Fitting a minibinder to a nucleotidyltransferase domain

A surface that mixes oily and polar groups poses an awkward chemical problem: covering the oily parts releases water, but covering a polar group costs energy unless it finds a new partner. The site here, on a polymerase beta nucleotidyltransferase domain-containing protein from Eubacteriales, was such a surface. It was mostly helical, with leucines, valines and aromatic rings set among small polar and acidic side chains. All structures and effects described here were predicted, and none was measured.

The target sequence: MEREKLGRYLAAKPNILFAFLFGSWARGDAREDSDVDIAVYLKDRDYDILEYLDWKRDLEEICGRTVDLAILNEATPLLKYQVYLDGVLLFSKDDILASNFLVRALFEYEDIRPYLELTYKRMIERIRQEVKGNGETGSTSETAGAT

The starting binder, 71 residues long: SRLKKKYFKLAERQFDRAVKSGNYLDFRIAAQILKRILEDSKEVDKVLEEINTKPLEEIREKIKKLIKKIQ

The predicted pose of the binder on its target:
């Protein structure tokens, strides 16, 4: 993985302010067939799709494998949190902006974490009630004999 | 107070991460978390100003002292 070459390529783009390698390649647990996860933060979030496709193609040529290129300006809280957790900075034109982004990613995820955990618990309870209802409710109704 | 305890735990976790990584970006993030806990702190503001100009170990010790002060 040529991290310095990726950084130099991306730093040359006027609309890219900072970038991360993240995911399995950044953690060091990538398999040979793993996609390369790269995230960029743009100066102007109203970017040209053709330019995005050119970046993706060029990055794939540098890596020799498929690149999943994410735009941080429009990313979900979970994706931004993943970049906080395992992101490796490829370059930065503004270190203050990059650190502000990572702090915001952390707190945005921490704000929604209780709701994600509650939603998971509710989903598990619905599954448990469906299993019990199919087996136990029928037995109870039969023994009541009123019907 | 429960919010301050949550932010304090996040600051400790981030500081430990910064010590392991040894890079200024992670120490800057730790200082930024502390700034949310210590509103209008001149000490935290000074750390943030110095973070690119002072040795890493000096920044680390200043942040460590701030974390202990909050406890």
């Amino acid at each position: 993985m040529e991290r310095e070459k990726l950084g130099r390529y991306l730093a040359a783009k006027p609309n890219i302010l900072f970038a991360f390698l993240f995911g399995s390649w950044a953690r060091g647990d990538a398999r040979e067939d793993s996609d390369v996860d790269i995230a960029v933060y743009l100066k102007d979030r109203d970017y040209d799709i053709l330019e995005y496709l050119d970046w993706k193609r060029d990055l794939e040529e540098i890596c020799g494998r498929t690149v999943d290129l994410a735009i941080l300006n429009e990313a979900t809280p979970l994706l931004k949190y993943q970049v906080y957790l395992d992101g490796v900075l490829l370059f930065s034109k503004d270190d203050i902006l990059a650190s502000n982004f990572l702090v915001r990613a952390l707190f945005e995820y921490e704000d929604i974490r209780p709701y994600l955990e509650l939603t998971y618990k509710r989903m598990i309870e619905r599954i448990r009630q469906e299993v019990k209802g199919n087996g136990e409710t029928g037995s109870t109704s039969e023994t009541a004999g009123a019907t | 107070s429960r919010l301050k305890k949550k932010y304090f735990k996040l600051a400790e976790r981030q500081f430990d991460r910064a010590v392991k990584s040894g890079n200024y970006l992670d120490f800057r993030i730790a200082a930024q978390i502390l700034k949310r806990i210590l509103e209008d702190s001149k000490e935290v503001d000074k750390v943030l100003e110095e973070i690119n100009t002072k040795p890493l170990e000096e920044i680390r010790e200043k942040i460590k002292k701030l974390i202990k002060k909050i406890q």

The binder met the target with its first two helices. Each candidate carried one or more substitutions in the binder and was compared with the incumbent, the best design up to that point.

1. The Y7F variant's predicted engagement with the target faded. Binder Tyr7, in helix 1, had rested against target Phe107, and phenylalanine did the same. Removing the hydroxyl left that contact in place, so the contacts did not explain the decline. The starting design remained the incumbent.

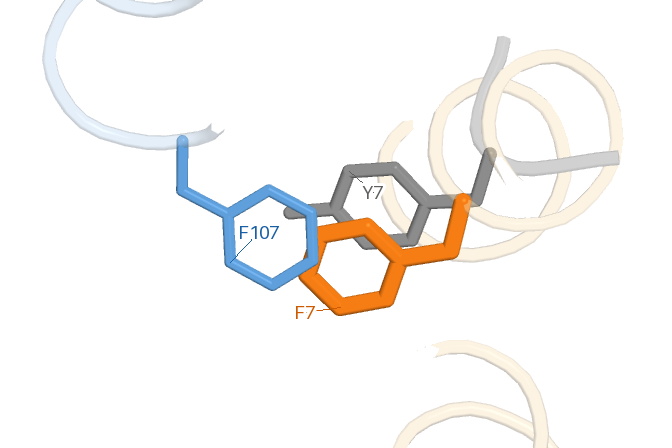
Y7F beside target Phe107, with the old side chain in gray, the new one in orange and target residues in blue. Throughout, dashed lines are the polar contacts of just the one model drawn; the text goes by what most predictions agree on, which may be fewer bonds.

2. Following R28Y, predicted binding was greatly reduced. Binder Arg28, in helix 2, had lain against target Ser99, but the tyrosine candidate could not be placed reliably on the target. A stiff ring may have suited this spot less well than a long, flexible, charged chain.

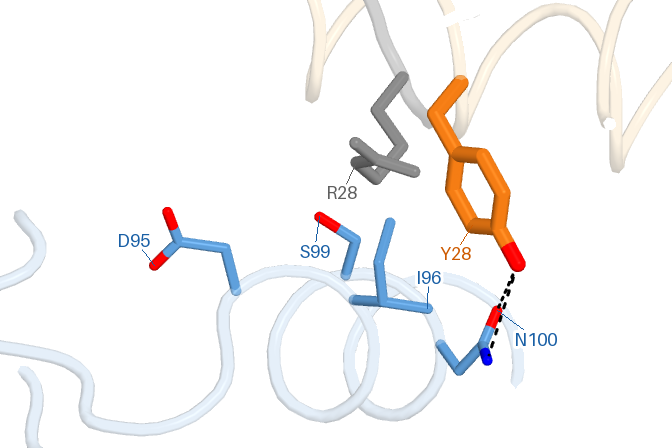
R28Y with target Asp95, Ile96, Ser99 and Asn100.

3. The effect of D26Y on predicted binding was detrimental. Binder Asp26, in helix 2, had no lasting partner on the target, whereas tyrosine hydrogen-bonded to the backbone of target Gly87 and Leu89. Helix 1 also traded contacts: Arg13 gained a hold on target Leu85, while Leu10 came off target Glu110 and Arg17 stopped leaning on target Tyr84. Added hydrogen bonds did not guarantee a better design.

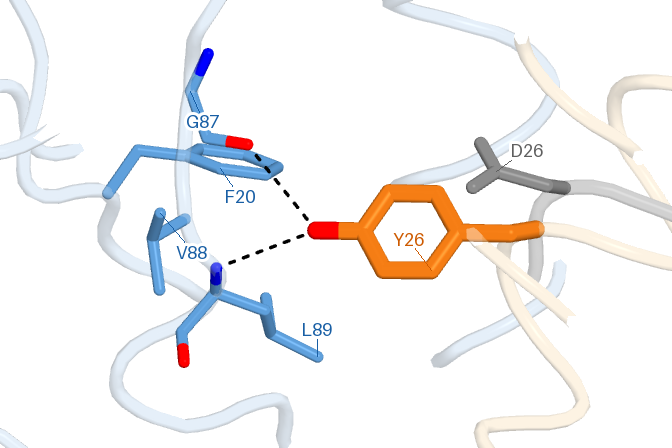
D26Y with target Phe20, Gly87, Val88 and Leu89.

4. As for I33T, it sharply weakened predicted affinity. Binder Ile33, in helix 2, had nestled against target Leu106 and Phe107, and threonine left no dependable model of the complex. Shrinking the side chain and bringing a hydroxyl to this oily patch probably both hurt.

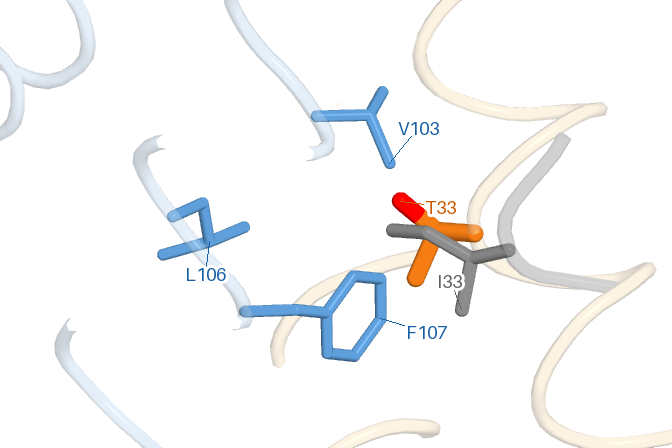
I33T with target Val103, Leu106 and Phe107.

5. Per the model, Q32I left recognition of the target about intact. Binder Gln32, in helix 2, had hydrogen-bonded to target Ser99 and Asn100 and touched Val103. Isoleucine kept only the Val103 contact, suggesting that those hydrogen bonds were dispensable. With no clear gain, the incumbent stayed.

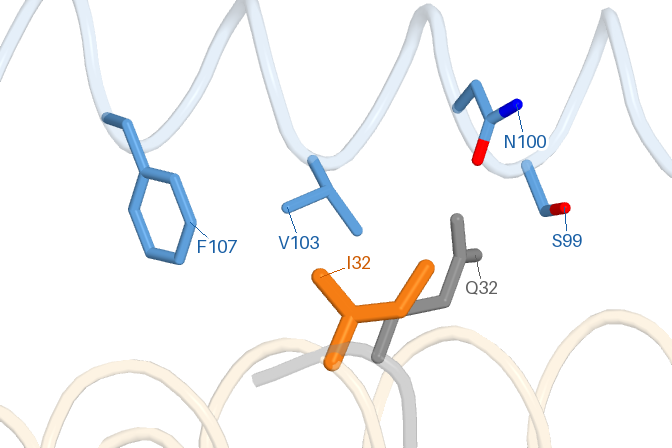
Q32I with target Ser99, Asn100, Val103 and Phe107.

6. With R13Y, Q32I and R36M together, predicted engagement faded badly, and no trustworthy arrangement emerged. Binder Arg13, in helix 1, had formed a salt bridge with target Glu110, while Arg36, in helix 2, had lain on target Phe107. Since Q32I alone was tolerated, suspicion fell on the loss of these arginines, though neither was isolated.

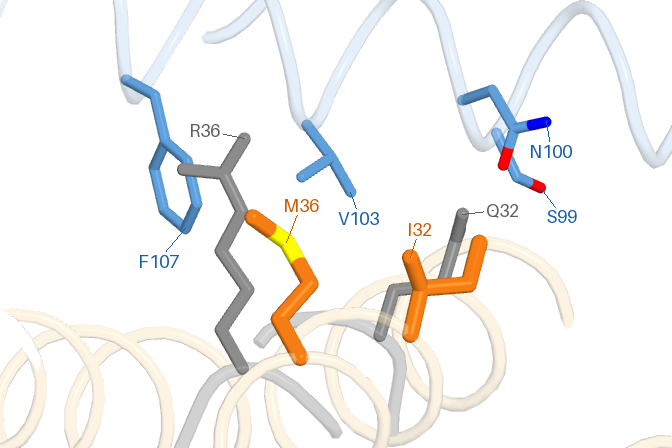
Q32I and R36M with target Ser99, Asn100, Val103 and Phe107.

7. Following Y7F, L25F and Q32L, predicted binding was enhanced. Binder Leu25, in helix 2, had reached only target Ser99, but phenylalanine spread across Phe20, Leu89, Asp95, Ala98, Ser99 and Leu102, a largely nonpolar pocket. Binder Leu32 lay over target Ser99, Asn100 and Val103 without glutamine's hydrogen bonds, and Phe7 stayed on target Phe107. Filling the pocket was a plausible source of the gain, but the substitutions came together and none could claim it alone. All three passed into the new incumbent.

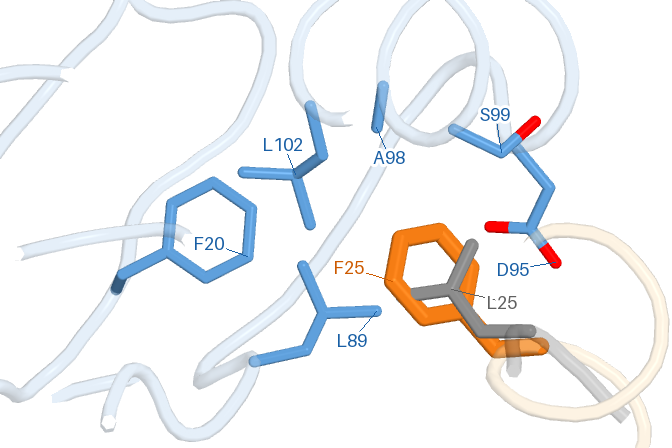
L25F with target Phe20, Leu89, Asp95, Ala98, Ser99 and Leu102.

8. The effect of F25Y on predicted binding was strongly detrimental. Tyrosine kept part of the pocket but lost target Phe20 and Asp95. New hydrogen bonds from binder Arg28 to target Ser99 and Asn100 did not compensate. The added hydroxyl probably kept the ring from settling among nonpolar neighbors.

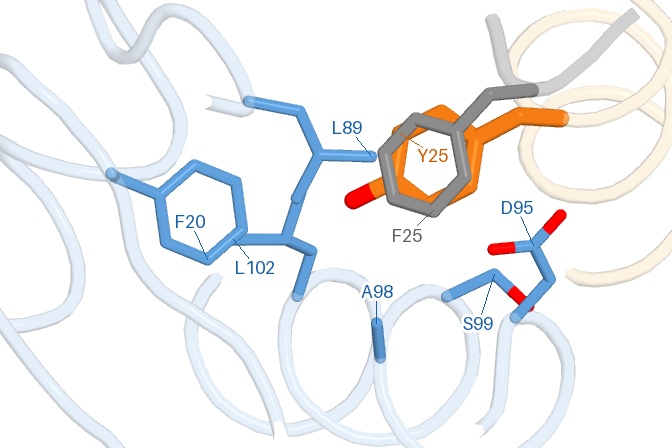
F25Y with target Phe20, Leu89, Asp95, Ala98, Ser99 and Leu102.

9. Taken together, R13K, F25L and R28N greatly weakened predicted affinity. Binder Arg13 had only grazed target Leu85 in the incumbent, and lysine found no stable partner. Leu25 retained just target Ser99 and Leu102, while Asn28 hydrogen-bonded to target Ser99 but lacked arginine's contact with Ile96. An underfilled pocket may have contributed, although the blame could not be divided.

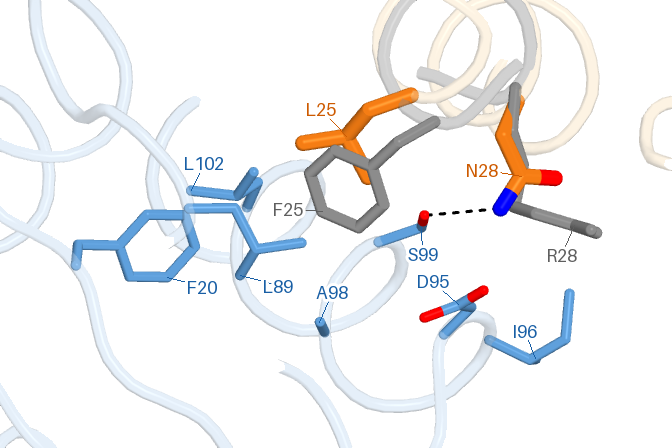
F25L and R28N with target Phe20, Leu89, Asp95, Ile96, Ala98, Ser99 and Leu102.

10. Per the model, R17M, R28K and L32F severely impaired recognition, leaving the binder's placement uncertain. Binder Arg17, in helix 1, had hydrogen-bonded to the backbone of target Tyr84 and Leu85, which methionine's side chain could not do. Lys28 also shortened the reach toward target Ile96, and Phe32 added bulk where leucine had covered target Val103. Any of these could have mattered.

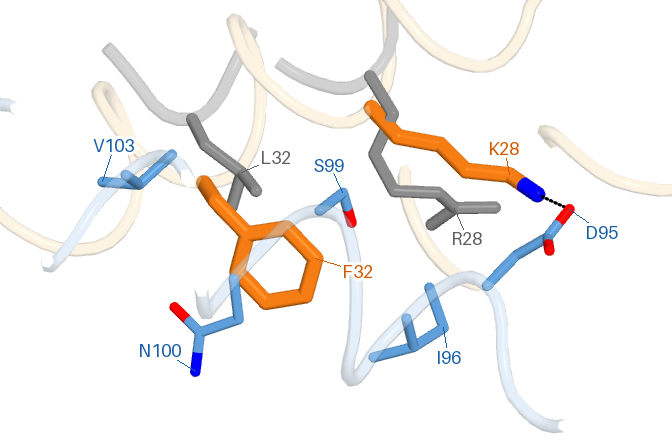
L32F and R28K with target Asp95, Ile96, Ser99, Asn100 and Val103.

11. The L10P variant's predicted engagement with the target intensified. Binder Leu10, in helix 1, had touched target Leu106 and Glu110, and proline kept only Leu106. Meanwhile binder Phe7 reached target Leu106, and Arg13 settled against target Leu85 and hydrogen-bonded to its backbone. Binder Lys6 lost a salt bridge to target Glu110, and Gln14 a hydrogen bond to target Tyr84. Proline usually strains a helix, but here its compact ring or a slight bend may have seated its neighbors better. This candidate became the incumbent.

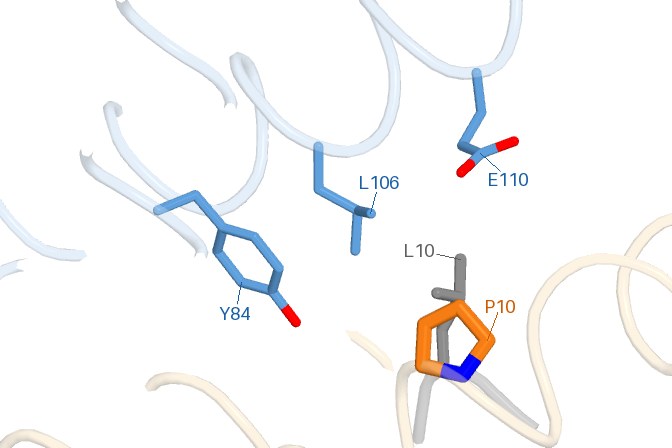
L10P with target Tyr84, Leu106 and Glu110.

12. Following R17P, F25W and R28K, predicted binding was greatly reduced. Binder Pro17 gave up arginine's hydrogen bonds to the backbone of target Tyr84, Leu85 and Gly87. Trp25 kept most of the pocket contacts, missing Asp95, and Lys28 still touched target Ser99. The lost backbone bonds were the most visible damage, but this candidate could not show whether tryptophan was acceptable alone.

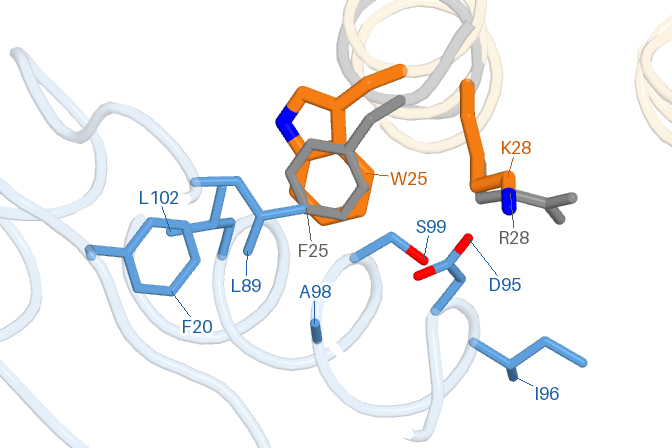
F25W and R28K with target Phe20, Leu89, Asp95, Ile96, Ala98, Ser99 and Leu102.

13. The combined effect of R13V, R17Y and R36F on predicted binding was strongly detrimental. Neither Val13 nor Tyr17 of the binder kept a lasting contact, so the arginines' bonds to the target backbone from Tyr84 to Gly87 vanished. Binder Phe36 still lay on target Phe107, but Ile33 slipped off target Tyr84 and Phe107. Losing long hydrogen-bond donors may have loosened the wider interface.

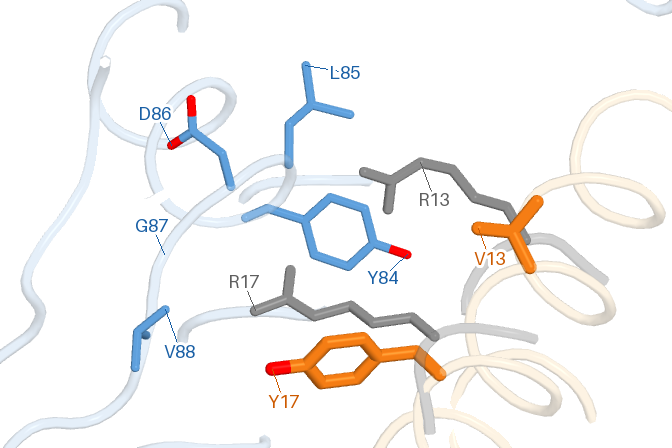
R17Y and R13V with target Tyr84, Leu85, Asp86, Gly87 and Val88.

14. As for F25R, it sharply weakened predicted affinity. Of phenylalanine's partners on the target, arginine kept only Leu89, and binder Ile29, in helix 2, also lost target Leu102. A charged group was probably too costly to bury in this pocket, even with target Asp95 nearby.

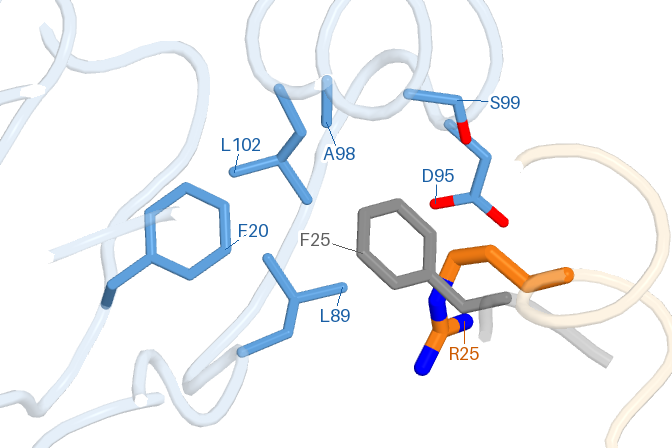
F25R with target Phe20, Leu89, Asp95, Ala98, Ser99 and Leu102.

15. Per the model, R13Y, F25Y and I37V severely impaired recognition. Binder Tyr13 kept the backbone hydrogen bond to target Leu85 but no longer rested against it, and Tyr25 lost target Phe20 and Leu102. In helix 2, the shorter Val37 only brushed target Phe107, where isoleucine had sat firmly. F25Y had already been damaging alone, so the cost of the other two remained unclear.

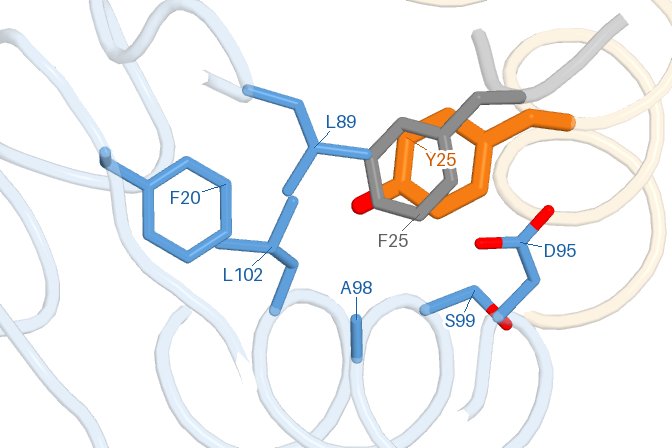
F25Y with target Phe20, Leu89, Asp95, Ala98, Ser99 and Leu102.

16. The P10M variant's predicted engagement with the target faded. Methionine touched target Leu106 and Glu110, much as leucine had, and the earlier bonds from binder Lys6 and Gln14 returned. However, binder Phe7 left target Leu106 and Arg13 let go of target Leu85. This reversal supported the idea that proline helped through its neighbors.

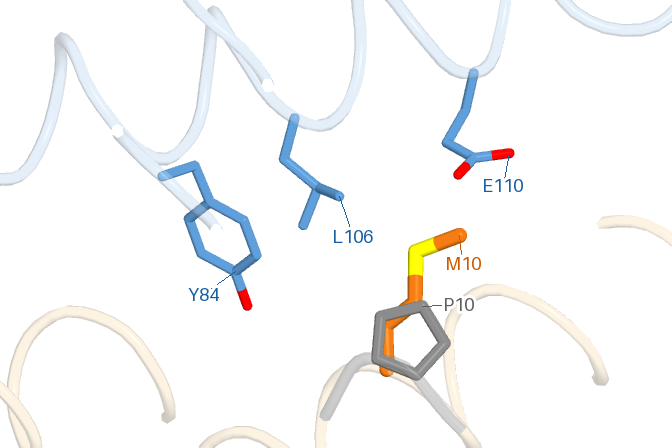
P10M with target Tyr84, Leu106 and Glu110.

17. Following R28Y, this time in the proline-bearing incumbent, predicted binding was greatly reduced. Tyrosine touched target Ser99 just as arginine had, and the only contact lost was between binder Ile29 and target Leu102. That hardly explained so large a drop, but the result agreed with candidate 2.

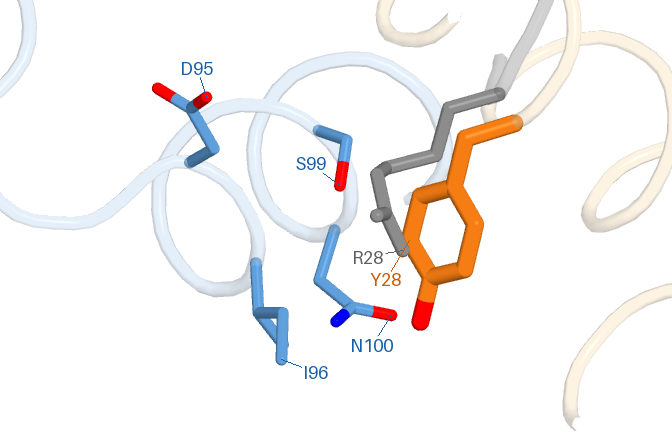
R28Y with target Asp95, Ile96, Ser99 and Asn100.

18. The effect of I33W on predicted binding was strongly detrimental. Binder Ile33 had been fitted among target Tyr84, Val103, Leu106 and Phe107, and with tryptophan no credible complex emerged. Alongside the threonine result, this suggested a space that needed a nonpolar side chain of moderate size.

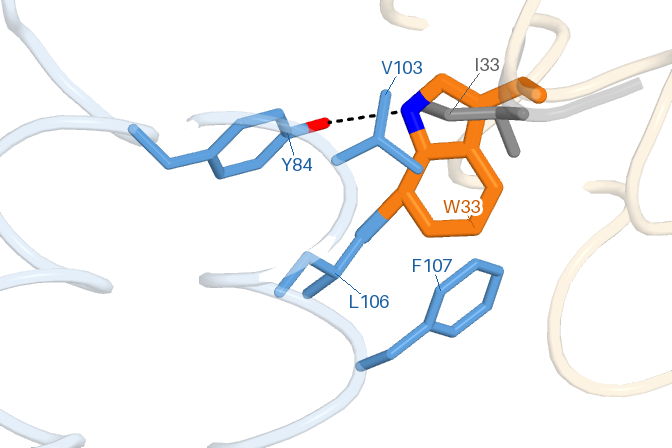
I33W with target Tyr84, Val103, Leu106 and Phe107.

19. As for K6S, it left predicted affinity about as it was. Binder Lys6, in helix 1, had lain against target Glu110 and hydrogen-bonded to its backbone, while serine scarcely reached it. Binder Arg28 gained hydrogen bonds to target Ser99 and Asn100, perhaps offsetting contacts lost by Phe25 and Ile33. The incumbent was retained.

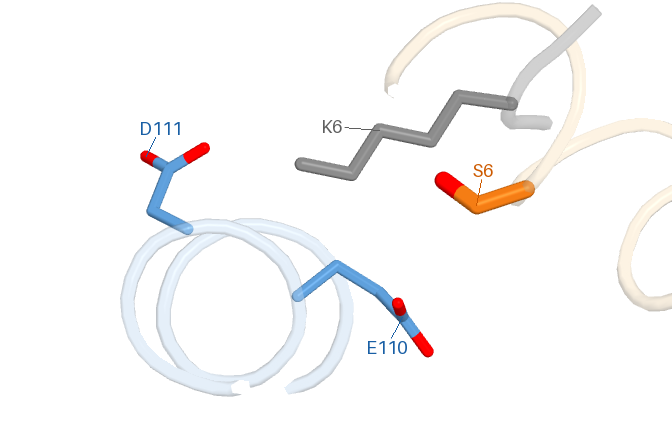
K6S with target Glu110 and Asp111.

The best design overall was candidate 11, carrying Y7F, L10P, L25F and Q32L. Its predicted binding was far better than that of the starting design, and its interface was modelled with confidence.

The final sequence: SRLKKKFFKPAERQFDRAVKSGNYFDFRIAALILKRILEDSKEVDKVLEEINTKPLEEIREKIKKLIKKIQ

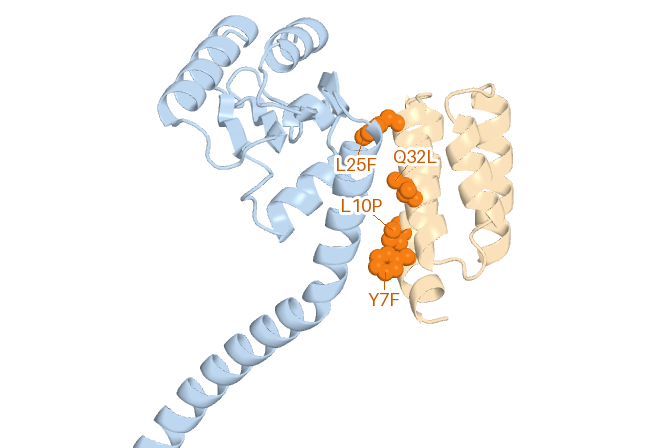
The whole final complex, with the target in pale blue, the binder in pale orange and the side chains that differ from the start as orange spheres.

What the predictions favored against this target was a closely fitted nonpolar core on the binder's helix 2. Phenylalanine at position 25 filled the pocket around target Phe20, Leu89 and Leu102, and isoleucine at 33 sat among target Tyr84, Val103, Leu106 and Phe107. Binder Ile29, Leu32, Arg36 and Ile37 extended that surface, with no evident need for hydrogen bonds from position 32.

On helix 1, the predictions favored proline at 10 over leucine or methionine, with binder Phe7 beside it on target Leu106 and Phe107, although Y7F alone had been unfavorable. Arginines at 13 and 17 supplied hydrogen bonds to the target backbone around Leu85 and seemed worth keeping, though they were only ever replaced alongside other substitutions. Lysine at 6 appeared optional. The predictions argued against a hydroxyl or positive charge at 25, a small polar or very bulky residue at 33, and tyrosine at 26 or in place of binder Arg28.